Mutating a minibinder against an Enterococcus iron-sulfur cluster biosynthesis protein

The target is an iron-sulfur cluster biosynthesis family protein from Enterococcus.

Target sequence: MKITLDEAAKEKLSAHLDSNKQLLLTFEDGVGPYSQHAMIHMQTQFSINIISPEMEKADYDEKIPSNIGDFWIKGYSREDLQEEMRIKFNPRLSAFSLSGEGGMIDDNLGFKDFTKN

Starting minibinder sequence: SMEAEVLKEKTKALVAGLNELKERLIANGAPRKQILFTKMLIHSGQYLVKEGDIEKMKEHIAFVTKYLANQ

In silico complex, binder last:
């Protein structure tokens, strides 16, 4: 599996990253410290999250390489992803999307940087 | 507590209903988004049973009961 970000998505996420931060691709099923209940986010199935090294990551036991670093996932969510994925950022809508070889996965991909106070 | 155990039993029963719905949606070629949303509710329910969060289980039970009735 791999993820390729377009240039707009790379720029948007790079503003939030440094050498110590970690990227998550979170299945929004309400499981773990970074997921909302599904009932709250009916339009969003996945989110990009940014965490620091000391933050809990126990549920995120698999990783997917990308052109900006590894995305960690909850391993059971692998079946709902694809082998060749793309993340795009639309600056006009201020929105991310996630797609793969089988088509659109999430046209309203969430984003939250948990390292910001 | 007796309340937590009652809610866990209801949640497990609803998760079973969600699994049946998921299988039906897959067999019928339903939209991917609908199948994913049903999976999200299954995982939520299983997690809440494990954690024992009474208020969240009540919310999940209410939502999933209505969701299944509308399918």
């Amino acid at each position: 599996m791999k993820i390729t970000l377009d240039e707009a998505a790379k720029e948007k996420l790079s503003a939030h990253l440094d050498s110590n931060k970690q990227l998550l691709l979170t299945f929004e099923d309400g499981v773990g410290p970074y997921s909302q209940h599904a009932m709250i986010h009916m339009q969003t199935q996945f989110s990009i999250n940014i965490i620091s090294p000391e933050m809990e990551k126990a549920d995120y036991d698999e990783k997917i390489p990308s052109n900006i670093g590894d995305f960690w996932i909850k391993g059971y969510s692998r079946e709902d992803l694809q082998e060749e994925m793309r993340i795009k950022f639309n600056p006009r809508l201020s929105a991310f999307s996630l797609s793969g070889e089988g088509g659109m996965i999430d046209d309203n991909l969430g984003f939250k940087d948990f390292t910001k106070n | 507590s007796m309340e937590a155990e009652v809610l866990k039993e209801k949640t497990k029963a609803l998760v079973a209903g969600l699994n049946e719905l998921k299988e039906r949606l897959i067999a019928n070629g339903a939209p991917r988004k609908q199948i994913l949303f049903t999976k999200m509710l299954i995982h939520s329910g299983q997690y809440l049973v494990k954690e024992g969060d009474i208020e969240k289980m009540k919310e999940h039970i209410a939502f999933v009961t209505k969701y299944l009735a509308n399918q």

All structures and binding effects here are computed predictions, so experiments might show something different.

The first candidate carries Lys33Ser + Lys39Arg, both in the binder's second helix, and ranks worse than the starting design. Originally, Lys33 lies against target Gln45 and forms a salt bridge with target Asp107, while Lys39 pairs with target Glu79 and Asp80. Serine gives up a charge and arginine reshapes one, but the mutant cannot be placed reliably on the target, so the cause is unclear. The starting sequence remains the working design.

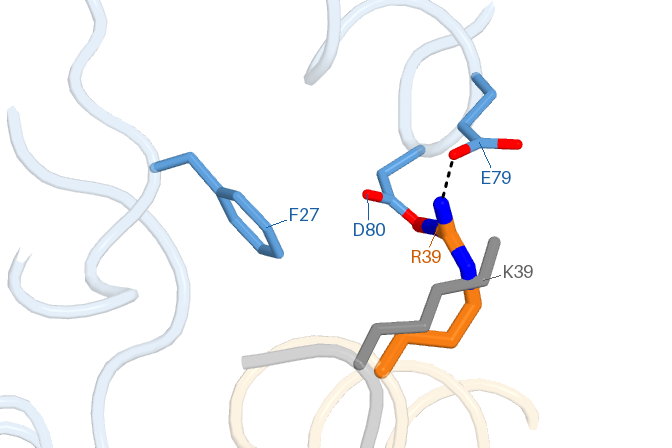
Binder Lys39Arg, with the old side chain in gray, the new one in orange, and target Phe27, Glu79 and Asp80 in blue. Throughout, dashed lines are the polar contacts of just the one model drawn; the text follows the consensus of the predictions, so the two can differ.

With Lys33His + Tyr47Trp, predicted affinity is lower. Histidine, shorter than lysine and mostly neutral, loses the salt bridge to target Asp107 and only grazes target Gln45. Farther along the second helix, tryptophan rests on target Val31 just as tyrosine does. The larger ring finds no new partner, though either mutation could be responsible for the decline.

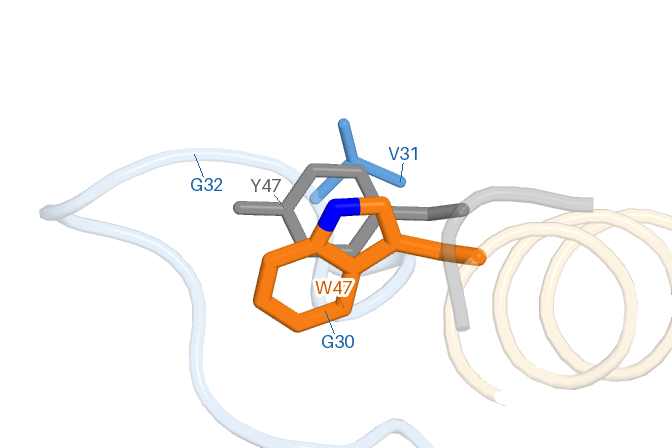
Binder Tyr47Trp beside target Gly30, Val31 and Gly32.

His43Val + Tyr47Leu ranks far worse. In the working design, His43 of the second helix sits against target Phe27, Asp29 and Tyr76 and hydrogen bonds to that aspartate, while binder Tyr47 covers target Val31. The candidate has no dependable bound structure. One possibility is that smaller aliphatic side chains cannot cover the surface that the rings do.

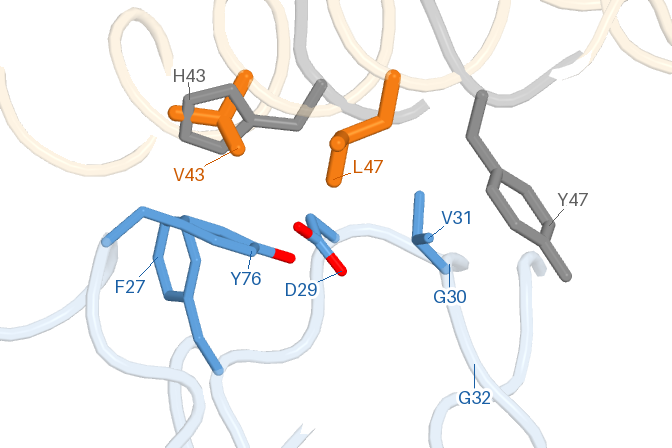
Binder His43Val + Tyr47Leu with target Phe27, Asp29, Val31 and Tyr76.

The next candidate, Lys39Ala + Phe63Tyr, has lower predicted affinity. Alanine touches target Phe27 but cannot replace the salt bridges to target Glu79 and Asp80. In the third helix, tyrosine hardly meets target Met39, which phenylalanine rests against. Binder Leu36 gains contact with target Phe46, but binder Arg32 and His43 lose their hydrogen bonds and binder Met40 leaves target Gln45. The cost may be spread over these losses.

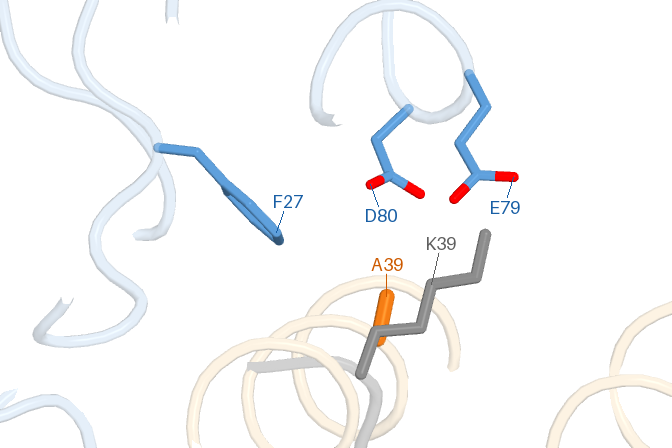
Binder Lys39Ala near target Phe27, Glu79 and Asp80.

On its own, Arg32Gln in the second helix ranks worse. Arginine donates a hydrogen bond to the backbone of target Asp80, whereas the shorter, neutral glutamine only brushes target Gln82. The bond from binder His43 to target Asp29 also disappears. Arginine's reach or positive charge may suit this acidic part of the target.

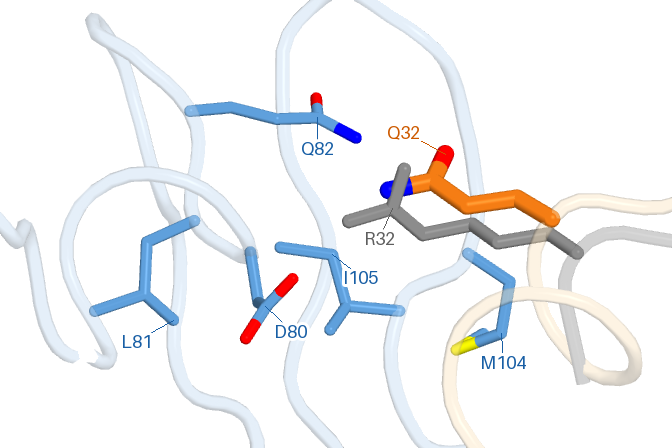
Binder Arg32Gln with target Asp80, Gln82 and Met104.

Predicted affinity is lower for Ser44Lys + Phe63Leu. Ser44, in the second helix, normally hydrogen bonds to the backbone of target Asp29, and Phe63 leans on target Met39. A long, charged lysine may fit poorly in serine's place, but without a trustworthy model of the complex this remains a guess.

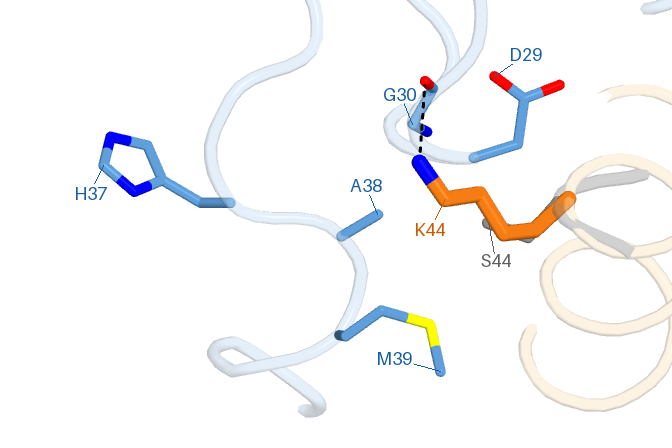
Binder Ser44Lys among target Asp29, Gly30, His37, Ala38 and Met39.

His43Lys ranks about the same as the working design and is not adopted. Lysine keeps contact with target Asp29 and Tyr76 but loses the hydrogen bond and the contact with target Phe27. Its long chain, carrying a positive charge near the aspartate, may compensate. A ring is evidently not required here.

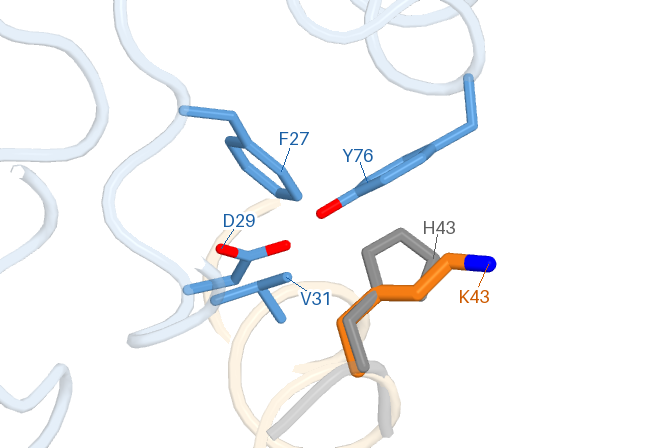
Binder His43Lys alongside target Phe27, Asp29, Val31 and Tyr76.

For Arg32Lys + Ser44Asp, predicted affinity is far lower. The original residues hydrogen bond to the target backbone at Asp80 and Asp29, respectively, and the new arrangement is too uncertain to read. Lysine preserves a positive charge, while aspartate would bring a negative one close to target Asp29. Repulsion is plausible, though the pair does not isolate it.

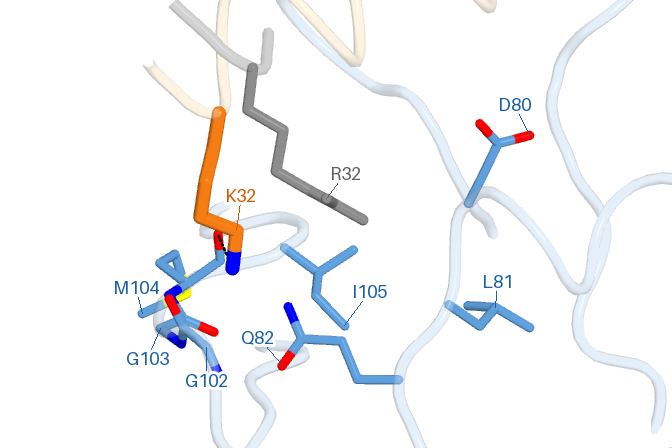
Binder Arg32Lys near target Asp80, Gln82, Gly102 and Met104.

The single mutation Ser44Ala ranks worse. Removing the hydroxyl removes the hydrogen bond to the backbone of target Asp29 and leaves only a faint contact. Binder His43 also loses its bond to that residue, and binder Lys39 its salt bridge to target Glu79. New contacts from binder Lys33 to target Gln43 and binder Leu36 to target Phe27 apparently do not compensate, suggesting that a hydrogen-bonding group is useful at position 44.

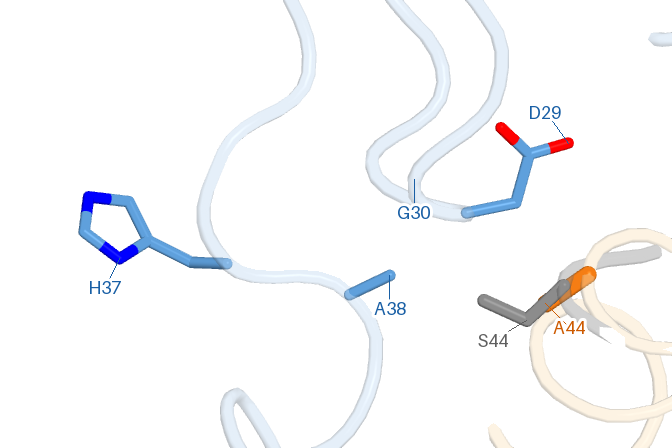
Binder Ser44Ala with target Asp29, Gly30, His37 and Ala38.

Arg32Met + Lys39Arg gives lower predicted affinity. Methionine cannot donate arginine's hydrogen bond and finds no lasting partner, while Arg39 keeps the salt bridge to target Asp80 but not Glu79. Binder Phe37 shifts from target Met42 to target Ile40, binder Met40 leaves target Ala38, and binder His43 loses its hydrogen bond. Keeping a charge, as at position 39, does not guarantee keeping its partners.

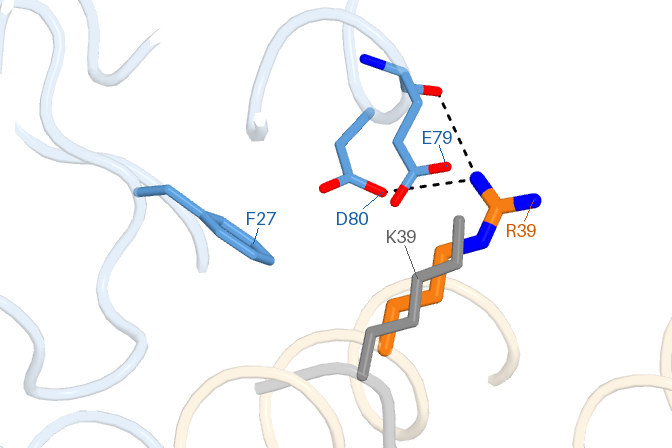
Binder Lys39Arg beside target Phe27, Glu79 and Asp80.

Ser44His + His60Tyr ranks better and becomes the working design. His44 retains serine's hydrogen bond to the backbone of target Asp29 and also lies against target Asp29, Gly30, His37 and Ala38. In the third helix, position 60 only skims target Met39 before and after. The gain comes even though binder His43 loses its hydrogen bond and its contact with target Phe27. The contacts point to histidine's combination of bonding and broader packing, but neither mutation is tested alone.

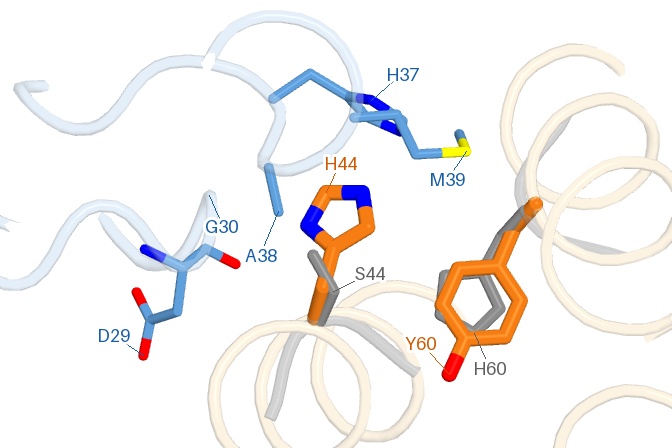
Binder Ser44His + His60Tyr with target Asp29, Gly30, His37, Ala38 and Met39.

With Met40Gln, predicted affinity is higher, and the mutation is carried forward. Methionine, in the middle of the second helix, nestles among target Phe27, Glu28, Asp29, Ala38 and Gln45. Glutamine keeps all of these but Ala38 and adds hydrogen bonds to the target backbone at Glu28 and Thr44. Its amide probably satisfies polar groups that methionine can only cover. Elsewhere, binder Lys33 gains a bond to the backbone of target Gln43, while binder Arg32 loses its bond to target Asp80.

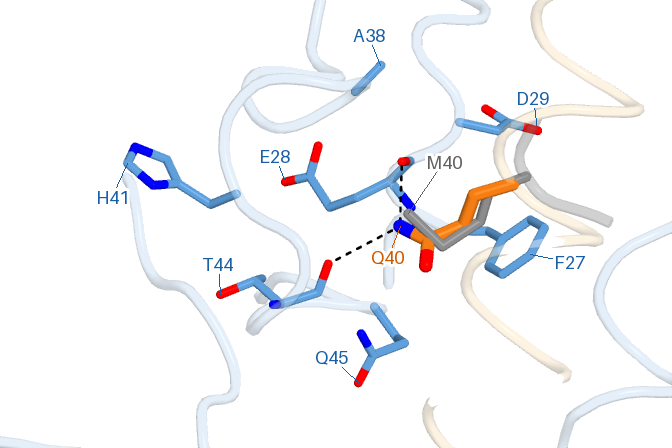
Binder Met40Gln among target Phe27, Glu28, Asp29, Thr44 and Gln45.

Leu41Ile + Phe63Leu ranks worse than this working design. Both positions, on the second and third helices respectively, touch target Met39 before and after, and binder Val64 now joins them. These contacts do not explain the decline.

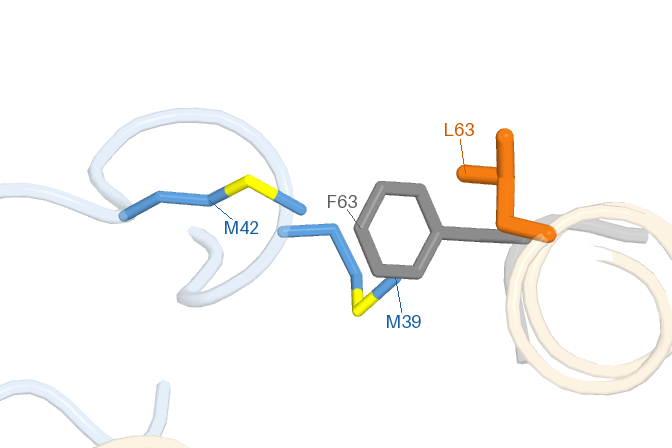
Binder Phe63Leu next to target Met39 and Met42.

Leu36Ile + Phe37Gln, at neighboring positions in the second helix, ranks better, and both mutations enter the working design. Isoleucine keeps leucine's contacts with target Gln45 and Asp80 and also reaches target Phe27. Glutamine stays against target Met42 and hydrogen bonds to its backbone, which a phenyl ring cannot do. Binder Leu41 gains contact with the same methionine, while binder Lys33 loses its bond to target Gln43. Closer packing and the new polar bond may both contribute.

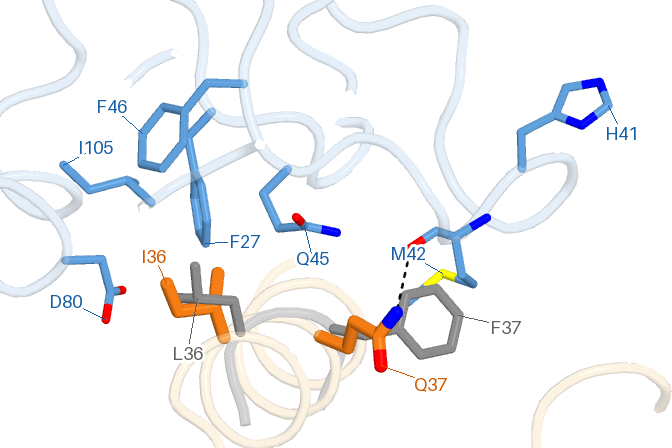
Binder Leu36Ile + Phe37Gln with target Phe27, Met42, Gln45 and Asp80.

Predicted affinity is essentially unchanged by Lys10Leu + His43Arg, so the working design stays as it is. Position 10, in the first helix, has no consistent contact with the target as either residue. Arginine takes over histidine's contacts with target Asp29 and Tyr76, although binder Gln40 slips off that aspartate. As with lysine earlier, a long basic side chain seems acceptable at position 43.

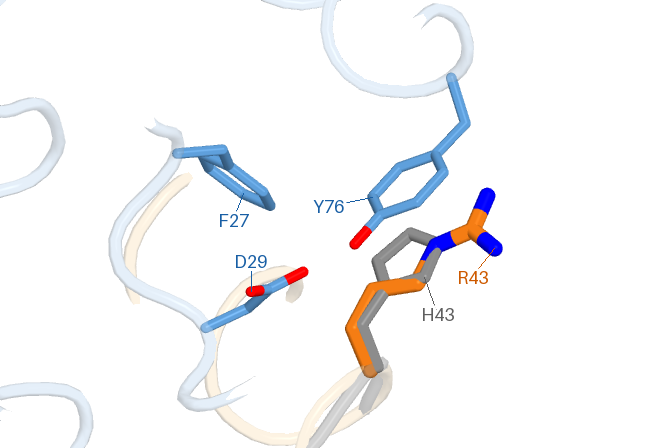
Binder His43Arg near target Phe27, Asp29 and Tyr76.

Phe63Trp ranks level with the working design and is not kept. Phenylalanine by now touches target Met39 and Met42, and tryptophan holds the former while exchanging the latter for target Ile40. Binder Gln40 also loses its packing against target Glu28. The larger ring appears to rearrange contacts without net benefit.

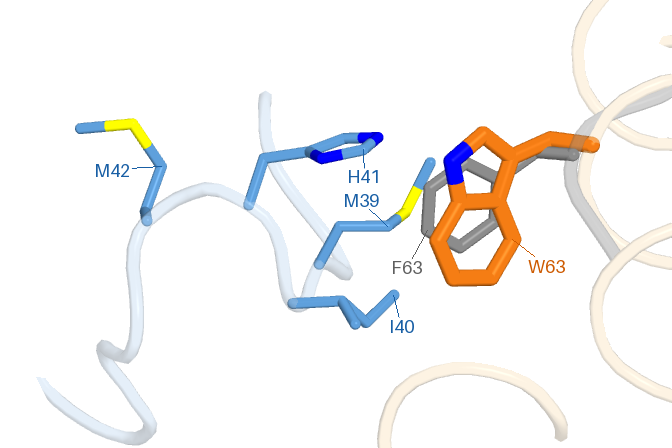
Binder Phe63Trp beside target Met39, Ile40, His41 and Met42.

For Lys33Asn + His43Arg, predicted affinity is lower. Lys33 lies along target Gln43 and Gln45 and pairs with target Asp107, whereas asparagine makes only glancing contact with target Gln45 and Ile105. Arg43 again meets target Asp29 and Tyr76, and binder Gln40 again leaves that aspartate. Since His43Arg is tolerated alongside Lys10Leu, Lys33Asn is the likelier cause.

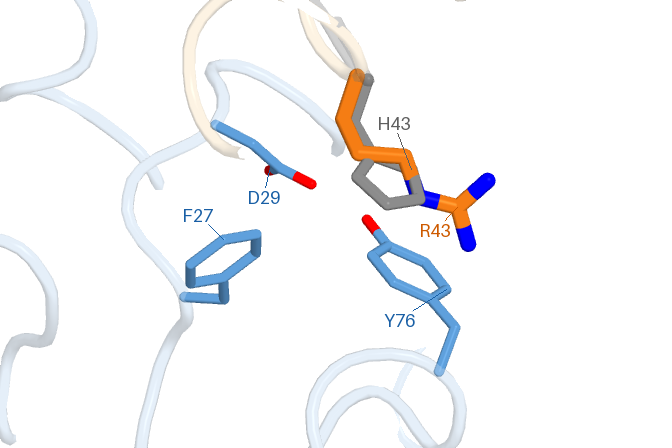
Binder His43Arg with target Phe27, Asp29 and Tyr76.

Lys33Gly + Lys39Ser ranks about the same and is not carried forward. The lysines' salt bridges vanish, but the backbone of Gly33 hydrogen bonds to target Gln45, and Ser39 touches target Phe27 and bonds to target Asp80. Binder Lys22 now pairs with target Glu79 and Asp80, and binder Arg32 meets target Gly102. Meanwhile, binder Ile36 leaves target Phe27 and binder Gln37 lets go of target Met42. Gains and losses seem to balance, suggesting that these lysines are replaceable when other groups step in.

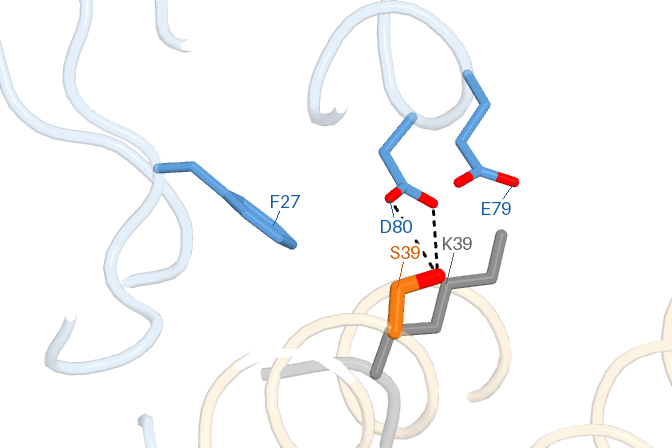
Binder Lys39Ser beside target Phe27, Glu79 and Asp80.

The best design overall carries Leu36Ile + Phe37Gln + Met40Gln + Ser44His + His60Tyr. It ranks far better than the start, and its interface is modeled with confidence.

Final sequence: SMEAEVLKEKTKALVAGLNELKERLIANGAPRKQIIQTKQLIHHGQYLVKEGDIEKMKEYIAFVTKYLANQ

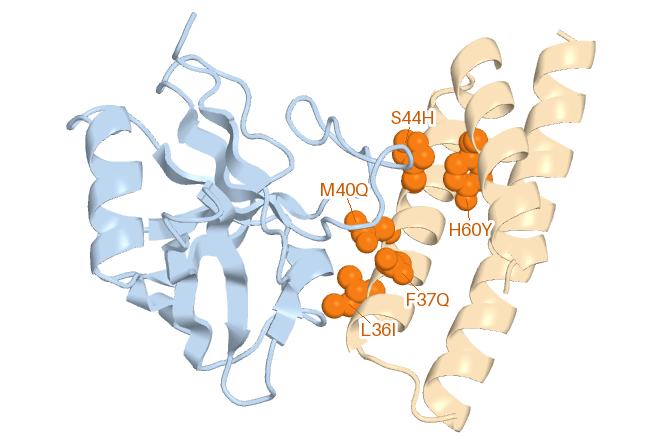
The whole final complex, with the target in pale blue, the binder in pale orange, and side chains that differ from the start as orange spheres.

The predictions favor a binder whose second helix both packs against the target's loops and hydrogen bonds to their backbone. Binder Gln40, bonding to target Glu28 and Thr44, has the clearest support because it improves the ranking as a single mutation. Binder His44 at target Asp29 and binder Gln37 at target Met42 follow the same pattern, though each arrives with a second mutation. Nonpolar and aromatic side chains surround them: binder Ile36 on target Phe27, binder Leu41 on target Met42, binder Tyr47 on target Val31, and binder Tyr60 and Phe63 on target Met39. Tryptophan serves about as well at position 63.

The predictions also favor positive charge near target Glu79 and Asp80, supplied by binder Lys39 or perhaps Lys22. Binder Lys33 suits target Asp107, although glycine is tolerated there together with Ser39. Binder position 43 accepts histidine, lysine or arginine against target Asp29 and Tyr76.

The binder mutations most directly disfavored are Ser44Ala and Arg32Gln, each tested alone on the starting design. Paired mutations give less specific warnings against aspartate or lysine at 44, leucine at 63, serine, histidine or asparagine at 33, alanine or arginine at 39, and smaller aliphatic residues at 43 and 47 together.